# Residue replacements in a minibinder against a DUF6362 protein

The target was a DUF6362 domain-containing protein from Rhodobacterales.

Target sequence: MADNWTRAMVADRLDLAADVMRAMPPVRPQGYVSAWPEYLSTFADQVGQEPRMKKPLPSPRMITQADEAMLWLRWVDKDIGQILWARANRKPWKRITWHHGISRATANRRHDYGLAVIVWKLNGRTVPRKRSMAYVIGQTV

Starting binder sequence: MEIKLSEEEIREIIREFMANSKSLKMFDHRFKIFLVLGALYGNISDEQVEKIKKVYKELREEFEKELKKEEEEKKQ

Modelled complex:
Amino acid sequence: MADNWTRAMVADRLDLAADVMRAMPPVRPQGYVSAWPEYLSTFADQVGQEPRMKKPLPSPRMITQADEAMLWLRWVDKDIGQILWARANRKPWKRITWHHGISRATANRRHDYGLAVIVWKLNGRTVPRKRSMAYVIGQTV
Amino acid sequence: MEIKLSEEEIREIIREFMANSKSLKMFDHRFKIFLVLGALYGNISDEQVEKIKKVYKELREEFEKELKKEEEEKKQ
């Protein structure tokens, strides 16, 4: 009722989360142990190369906002969440389409749908099960 | 493909976050990235997520006590 999140605001917060993750010290510990599962290797690759010039550490408020936005990714289907996170990390659409085996039009539609689902939930609405992606997107700004 | 982590494996991973974090805020951030990216890319079930959260809560309390103890020792 009081919340009026938009798809652009959600995208901006996911961009913030990706920036905060890159600005923080690496997630992989120095004394790596053999118990690290394979998916943590993929997670480390998600960080990518760090810039040559160091950025200031994020403020506690930025970290809190970033962590909250990360949790929103749990509200959407896994494949859609991967598309949202890839775009937040500025991956080119060509890499996303190749990874998911989908057209650019489909990838864009799923990305918009993922943002819309998060907007619905932040604005206190329930995403209808029997409505198209276009309907869900169209009911958001 | 589903990834199943034992409770001991989960504890080991989270203790590595403790060893590499200088504050509770940094520890919480590392945990949230691990949980979310694990669910997105690691094919971790909802049951696994709940197990991970439970272990995290226990170790977070331990870590908070350690940080307070270290702060008090520096003032002596």

Every structure and outcome was a computational prediction, with nothing measured in a laboratory.

## 1. F17A + I33V + Y41K

F17A + I33V + Y41K gave a large predicted loss against the starting design, which remained the reference. Binder Ile33 had rested against target Met21 and Phe43, and binder Tyr41 against target Thr42 and Gln82, while binder Phe17 had no consistent partner. The new design could not be placed reliably on the target, so its contacts could not explain the loss.

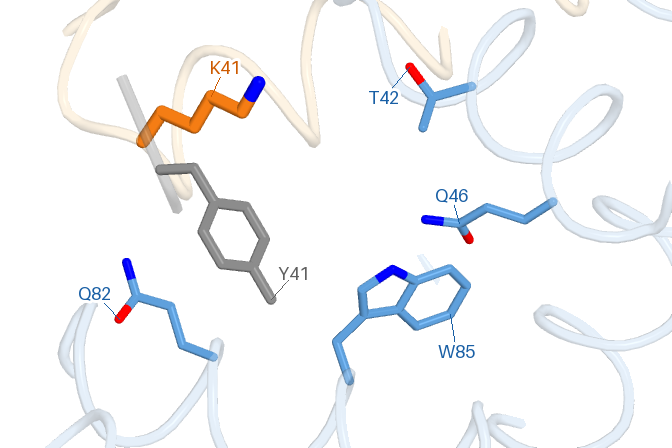
Y41K, with the old side chain in gray, the new one in orange, and target Thr42, Gln46, Gln82 and Trp85 in blue. Throughout, dashed lines are the polar contacts of just the one model drawn; only those that persist from model to model count as bonds in the text.

## 2. E16K + L40I

The E16K + L40I design was predicted to bind far worse, and no dependable binding arrangement emerged. Binder Leu40 had fitted against target Leu73, Gly81 and Trp85, whereas binder Glu16 had only grazed the target. Isoleucine branches closer to the backbone than leucine and may have fitted poorly, although the charge reversal could also have contributed.

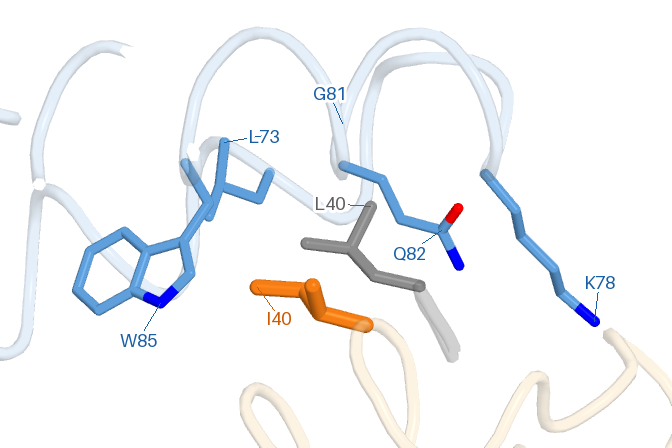
L40I beside target Leu73, Gly81, Gln82 and Trp85.

## 3. Y41F + G42E

Y41F + G42E underperformed severely in silico, leaving the binder's placement uncertain. The replacements removed the hydroxyl of binder Tyr41 and put a charged side chain on loop residue Gly42, which had brushed target Tyr39. The binder loop may have needed glycine's flexibility, but neither change was tested alone.

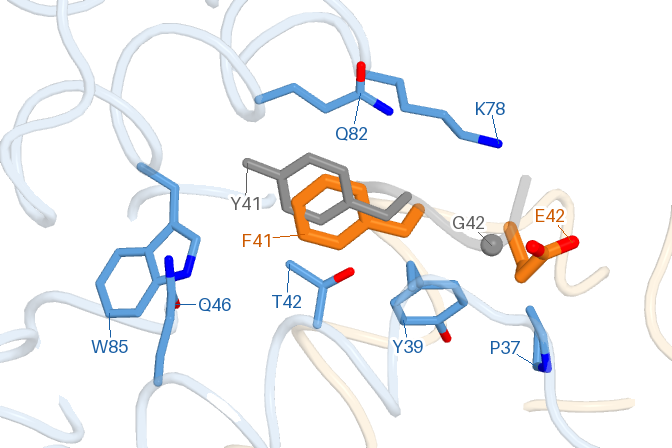
Y41F + G42E with target Tyr39, Thr42, Gln82 and Trp85.

## 4. I3L + I33A

I3L + I33A produced a predicted gain and became the reference. Binder Leu3 met target Pro37 where isoleucine had met Tyr39, and binder Ala33 kept target Met21 but gave up Phe43. The binder shifted, bringing its Glu16, Phe17 and His29 against target Val33, Val27 and Asp67, respectively. A smaller residue at position 33 may have let the second helix settle differently, though the credit belonged to the pair.

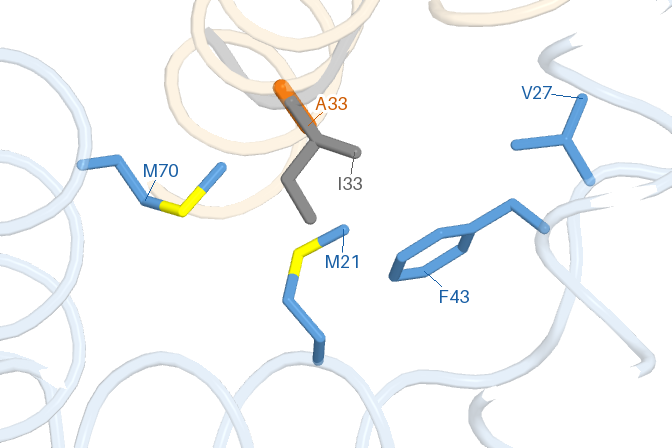
I33A among target Met21, Val27, Phe43 and Met70.

## 5. E16D + L40F

E16D + L40F was predicted to destabilize the complex substantially. Binder Asp16 formed a hydrogen bond to target Trp36 but lost Val33. Binder Phe40 retained target Leu73, Gly81 and Gln82, yet both it and binder Tyr41 lost target Trp85. Binder Ala33 and Phe34 also lost contacts, suggesting that the ring may have been too bulky for the leucine site.

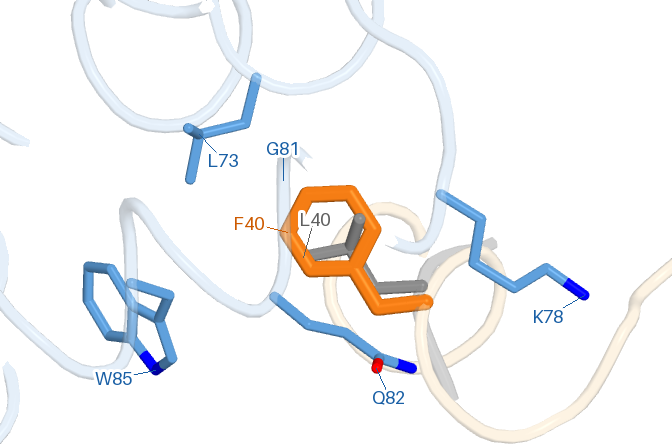
L40F beside target Leu73, Gly81, Gln82 and Trp85.

## 6. A39S + Y41F

With A39S + Y41F, the binder was predicted to bind worse. Its residue 39 exchanged packing against target Arg74 for a backbone hydrogen bond to target Lys78, while Phe41 preserved tyrosine's contacts with target Gln82 and Trp85. Farther away, binder Ile13 and Glu16 lost their packing. Both designs containing Y41F fared poorly, but each carried a second replacement, so the hydroxyl's role was unresolved.

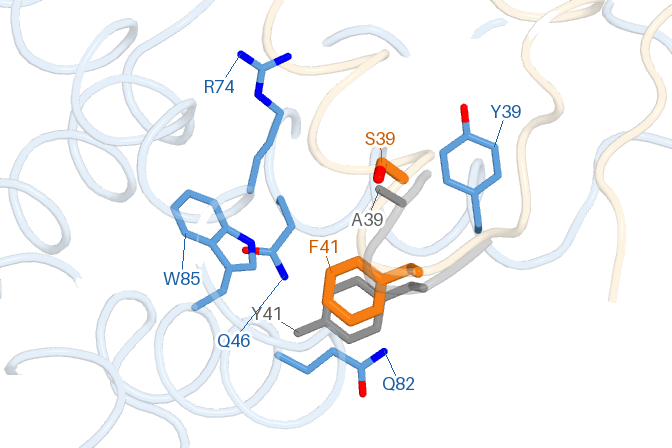
A39S + Y41F with target Arg74, Gln82 and Trp85.

## 7. K25L + K32T + N43Y

K25L + K32T + N43Y outperformed the reference in silico, and all three replacements were carried forward. Binder Leu25 kept target Pro60 and Ile63 while giving up lysine's hydrogen bond to Thr64. Binder Thr32 stayed against target Asp67 and added Leu71. Binder Tyr43 traded a hydrogen bond to target Lys78 for packing against target Tyr39. Less polar side chains plausibly suited these largely nonpolar partners, although no single contribution was isolated.

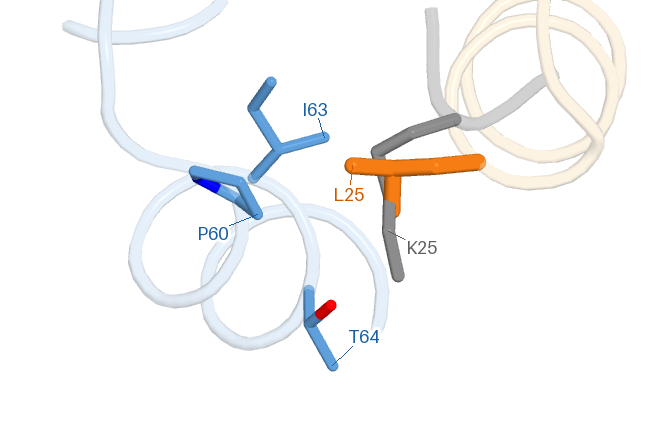
K25L near target Pro60, Ile63 and Thr64.

## 8. R30W + L37K

R30W + L37K left predicted binding essentially unchanged and was not adopted. Binder Trp30 lay against target Val27, as arginine had. Binder residue 37 moved from target Phe43, Met70 and Trp85 to Met21 and Tyr39, and binder Tyr41 lost target Gln82 and Trp85. New packing by binder His29 and Phe34 may have compensated.

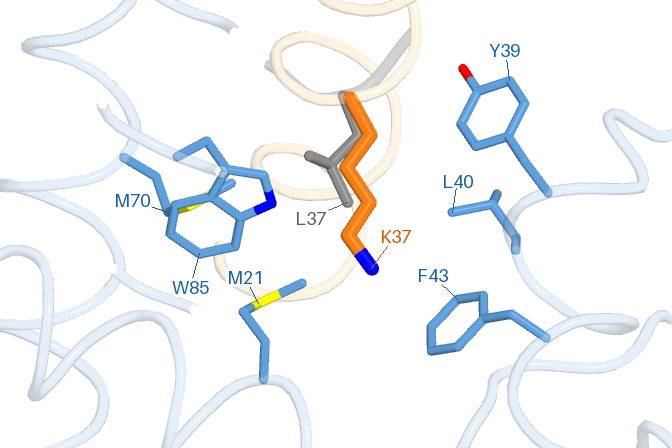
L37K among target Met21, Tyr39, Phe43, Met70 and Trp85.

## 9. E16D + F17W + F34L

E16D + F17W + F34L resulted in a predicted loss. Binder Glu16 had lain against target Pro29 and Gln30, forming hydrogen bonds to the backbone of Gln30 and Gly31. The shorter aspartate contacted target Tyr32 instead. Binder Trp17 lost phenylalanine's contact with target Val27. Although binder Leu34 gained target Val27, Trp36 and Leu40, this apparently did not offset the first helix's looser hold on the target loop.

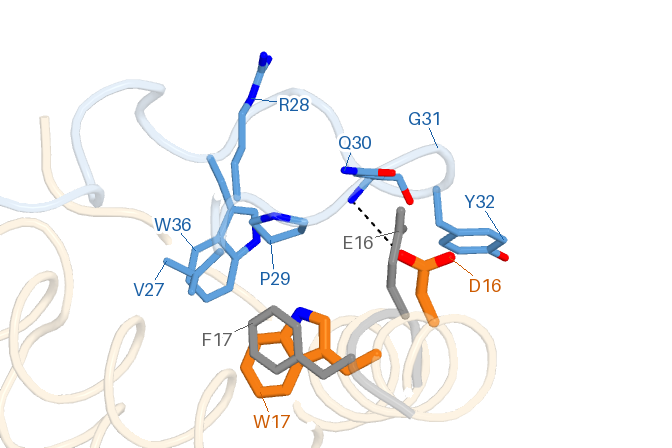
E16D + F17W along target Val27, Pro29, Gln30, Gly31 and Tyr32.

## 10. E16M + F34P

The E16M + F34P design underperformed in silico. Binder Met16 touched target Pro29 and Tyr32 but lacked glutamate's hydrogen bonds. Binder Pro34 added packing against target Trp36 and Leu40 and a backbone hydrogen bond to target Tyr39. The lost polar contacts, or proline's tendency to disrupt a helix, could have outweighed these additions.

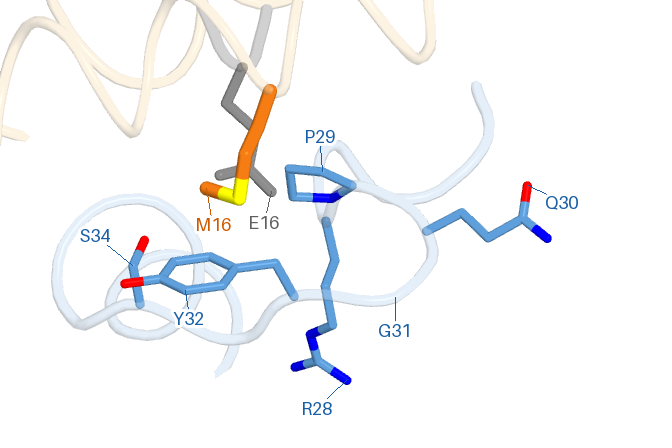
E16M beside target Pro29, Gln30, Gly31 and Tyr32.

## 11. H29R + T32K

For H29R + T32K, the predicted loss was large. Binder His29 had packed against target Asp67 and formed a hydrogen bond to it. Arginine, despite its complementary charge, left that partner and reached target Val20 and Met21. Binder Lys32 kept threonine's partners, but binder Val36 lost target Leu71. The missing histidine bond was a plausible cause, though restoring the lysine removed in design 7 may also have mattered.

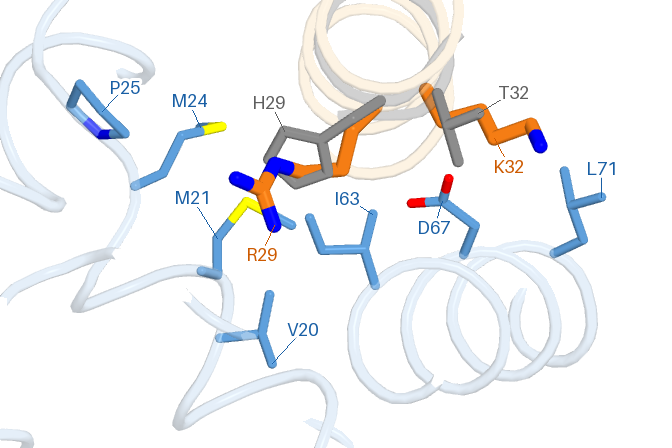
H29R + T32K with target Val20, Met21, Asp67 and Leu71.

## 12. E16S + T32D

E16S + T32D performed on a par with the reference in silico and was not retained. Binder Ser16 kept a hydrogen bond to the backbone of target Gln30, lost the one to Gly31 and gained contact with Trp36. Binder Asp32 remained against target Asp67 and Leu71. Placing two negative charges close together carried no evident net cost in this pairing.

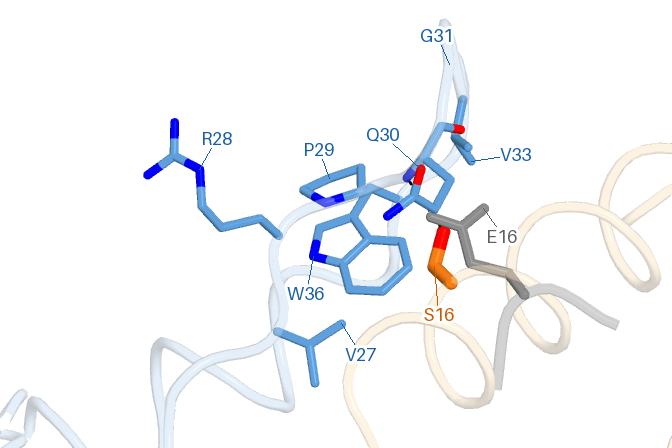
E16S near target Pro29, Gln30, Gly31 and Trp36.

## 13. E8F + E12V + L40H

E8F + E12V + L40H was predicted to bind much worse. Binder positions 8 and 12 had little or no target contact before or after, which pointed toward position 40. There, histidine formed a hydrogen bond to the backbone of target Leu73 but lost leucine's packing against target Gln82 and Trp85. Binder Ala39 also left target Arg74. A polar ring appeared to be a poor substitute for leucine.

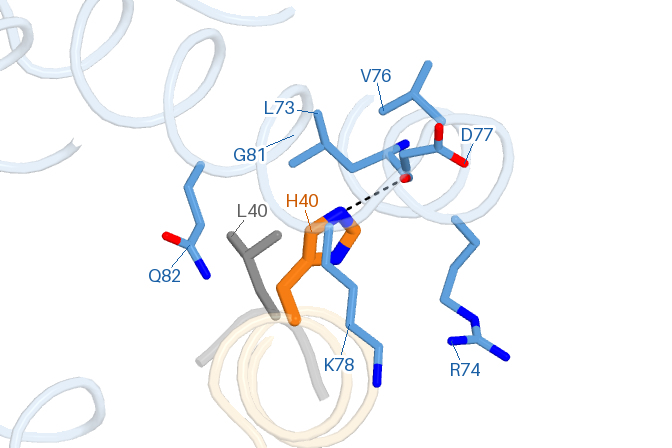
L40H beside target Leu73, Lys78, Gly81 and Gln82.

## 14. E12D + D28E + L37G

E12D + D28E + L37G had no clear predicted effect, so the reference stood. Binder Gly37 gave up leucine's packing against target Phe43, Met70 and Trp85, and binder residue 28 still only skimmed target Asp67. Binder Asp12 gained a hydrogen bond to target Tyr32. Either the new contacts compensated, or Leu37 contributed less than its packing suggested.

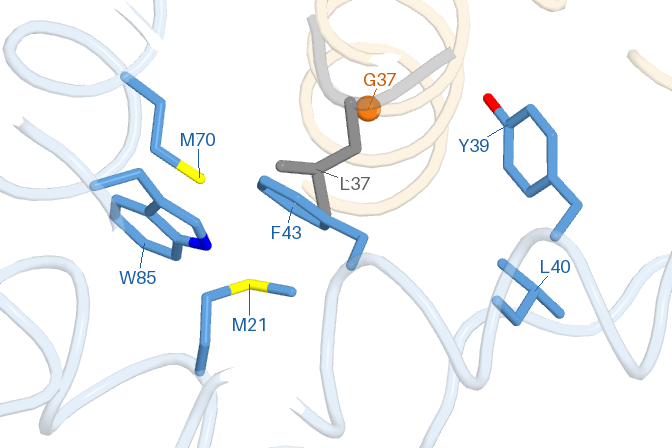
L37G among target Tyr39, Phe43, Met70 and Trp85.

## 15. E9K + L37Q

The E9K + L37Q design was predicted to bind about as well as the reference and was set aside. Both new side chains made only glancing contacts. The binder shifted, bringing its Ile13, Ala33 and Phe34 against target Tyr32, Val27 and Pro29, respectively, while its Tyr41 lost target Trp85. The interface again seemed able to absorb the removal of Leu37.

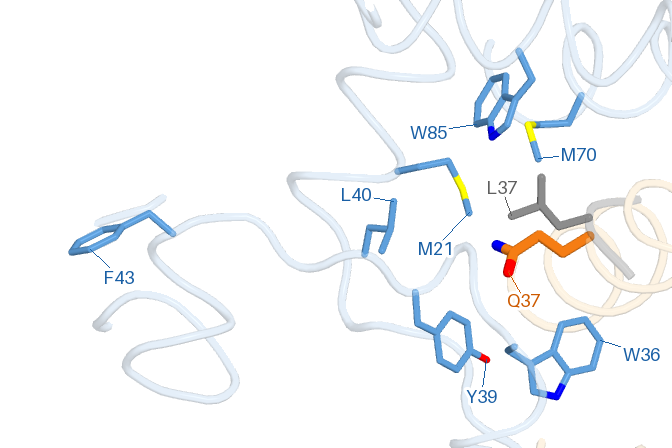
L37Q with target Met21, Trp36, Tyr39, Phe43 and Trp85.

## 16. E12D + V36Y

E12D + V36Y was predicted to destabilize the complex. Binder Val36 had nestled against target Met70, Leu71 and Leu73, whereas tyrosine kept only Leu71 and added Arg74. Binder Thr32 also lost target Leu71. Because binder Asp12 made no lasting contact and had been tolerated in design 14, an oversized residue at position 36 was the likelier cause.

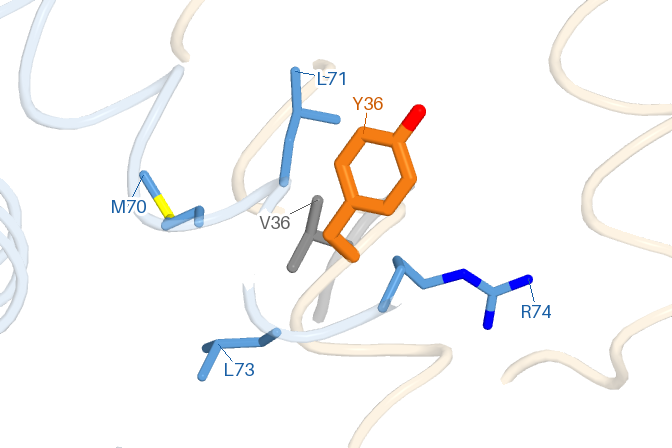
V36Y beside target Met70, Leu71, Leu73 and Arg74.

## 17. E8R + T32N + L37I

E8R + T32N + L37I was neutral in silico and was not carried forward. Binder Ile37 reproduced leucine's contacts, as might be expected of a similar nonpolar side chain, and binder Arg8 found no steady partner. Binder Asn32 added a hydrogen bond to the backbone of target Asp67 without evident net benefit.

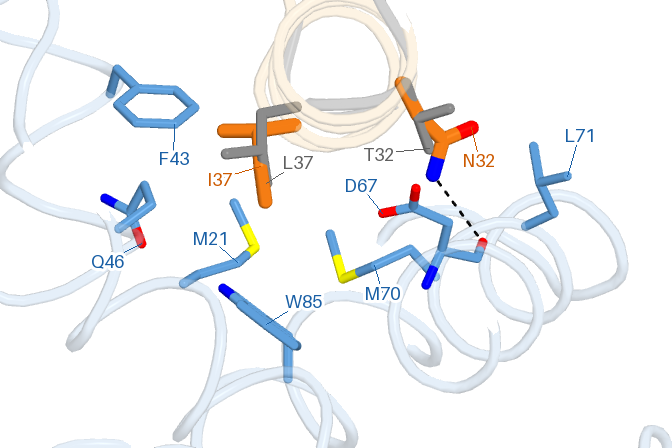
T32N + L37I with target Phe43, Asp67, Met70, Leu71 and Trp85.

## 18. E16Q + T32L + A39E

E16Q + T32L + A39E yielded neither a predicted gain nor a loss, and the reference was kept. Binder Gln16 preserved the hydrogen bond to target Gln30, and binder Leu32 retained threonine's partners. Binder Glu39 formed a salt bridge with target Arg74. Any benefit may have been cancelled as binder Lys53 approached that same positive residue and binder Ala33, Val36 and Leu40 lost some packing.

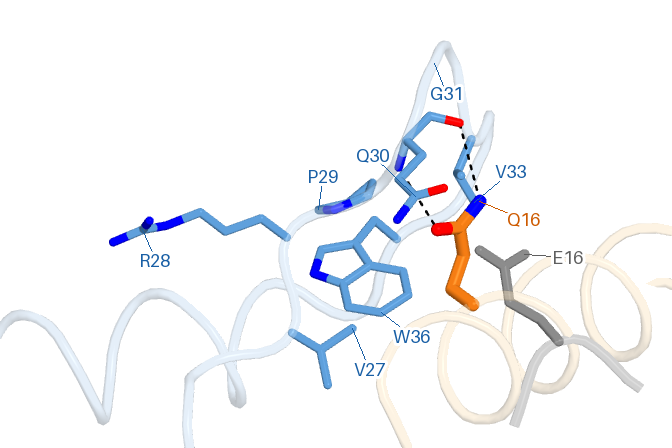
E16Q near target Pro29, Gln30, Val33 and Trp36.

## 19. E8D + Y41W

With E8D + Y41W, predicted binding stayed about level, and the design was not adopted. Binder residue 8 remained without a stable contact. Binder Trp41 kept target Gln82 and exchanged Phe43 and Trp85 for Gln46, suggesting that this site could accommodate a larger aromatic ring.

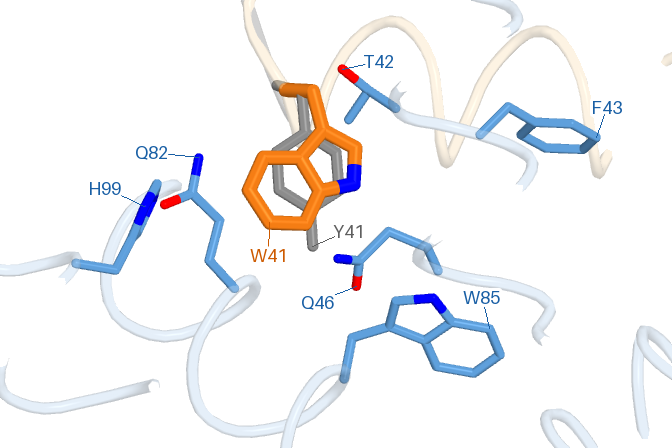
Y41W among target Phe43, Gln46, Gln82 and Trp85.

## Final design and target preferences

Design 7 was the best overall. It carried I3L + K25L + K32T + I33A + N43Y, had a confidently modelled interface, and was predicted to bind far better than the starting design.

Final binder sequence: MELKLSEEEIREIIREFMANSKSLLMFDHRFTAFLVLGALYGYISDEQVEKIKKVYKELREEFEKELKKEEEEKKQ

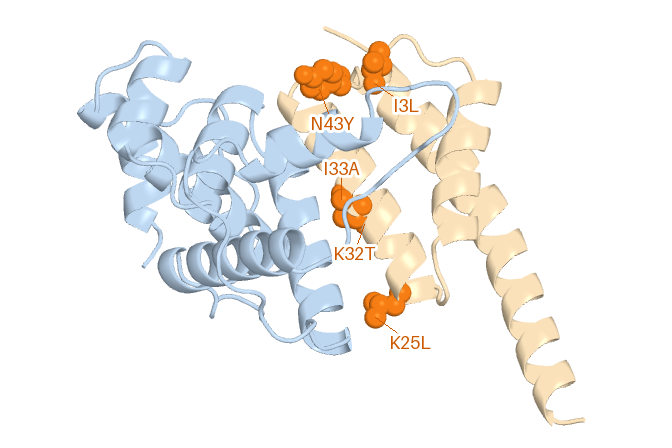
The final complex, with the target in pale blue, the binder in pale orange and side chains that differ from the start as orange spheres.

The predictions favored an interface carried mainly by the binder's second helix, with modestly sized nonpolar side chains. Binder Leu25 faced target Pro60 and Ile63, Ala33 faced target Met21, Val36 faced target Met70, Leu71 and Leu73, and Leu40 faced target Gly81, Gln82 and Trp85. Tyrosine or tryptophan suited binder position 41, and binder Tyr43 met target Tyr39.

Polar contacts complemented this packing. The favored designs kept binder His29 against target Asp67, and position 16 accepted glutamate, glutamine or serine, each forming a hydrogen bond to the backbone of target Gln30. Binder Asp46 formed salt bridges with target Arg74 and Lys78 but was never varied. Binder position 37 tolerated very different side chains, and position 32 accepted threonine, aspartate, asparagine or leucine.

The predictions most consistently disfavored replacing binder Leu40, since isoleucine, phenylalanine and histidine all accompanied large losses. They also argued against tyrosine at binder position 36, arginine at 29 with lysine at 32, proline at 34, aspartate or methionine at 16, phenylalanine at 41 and glutamate at 42. Because every design combined replacements, these single-position preferences remained inferences.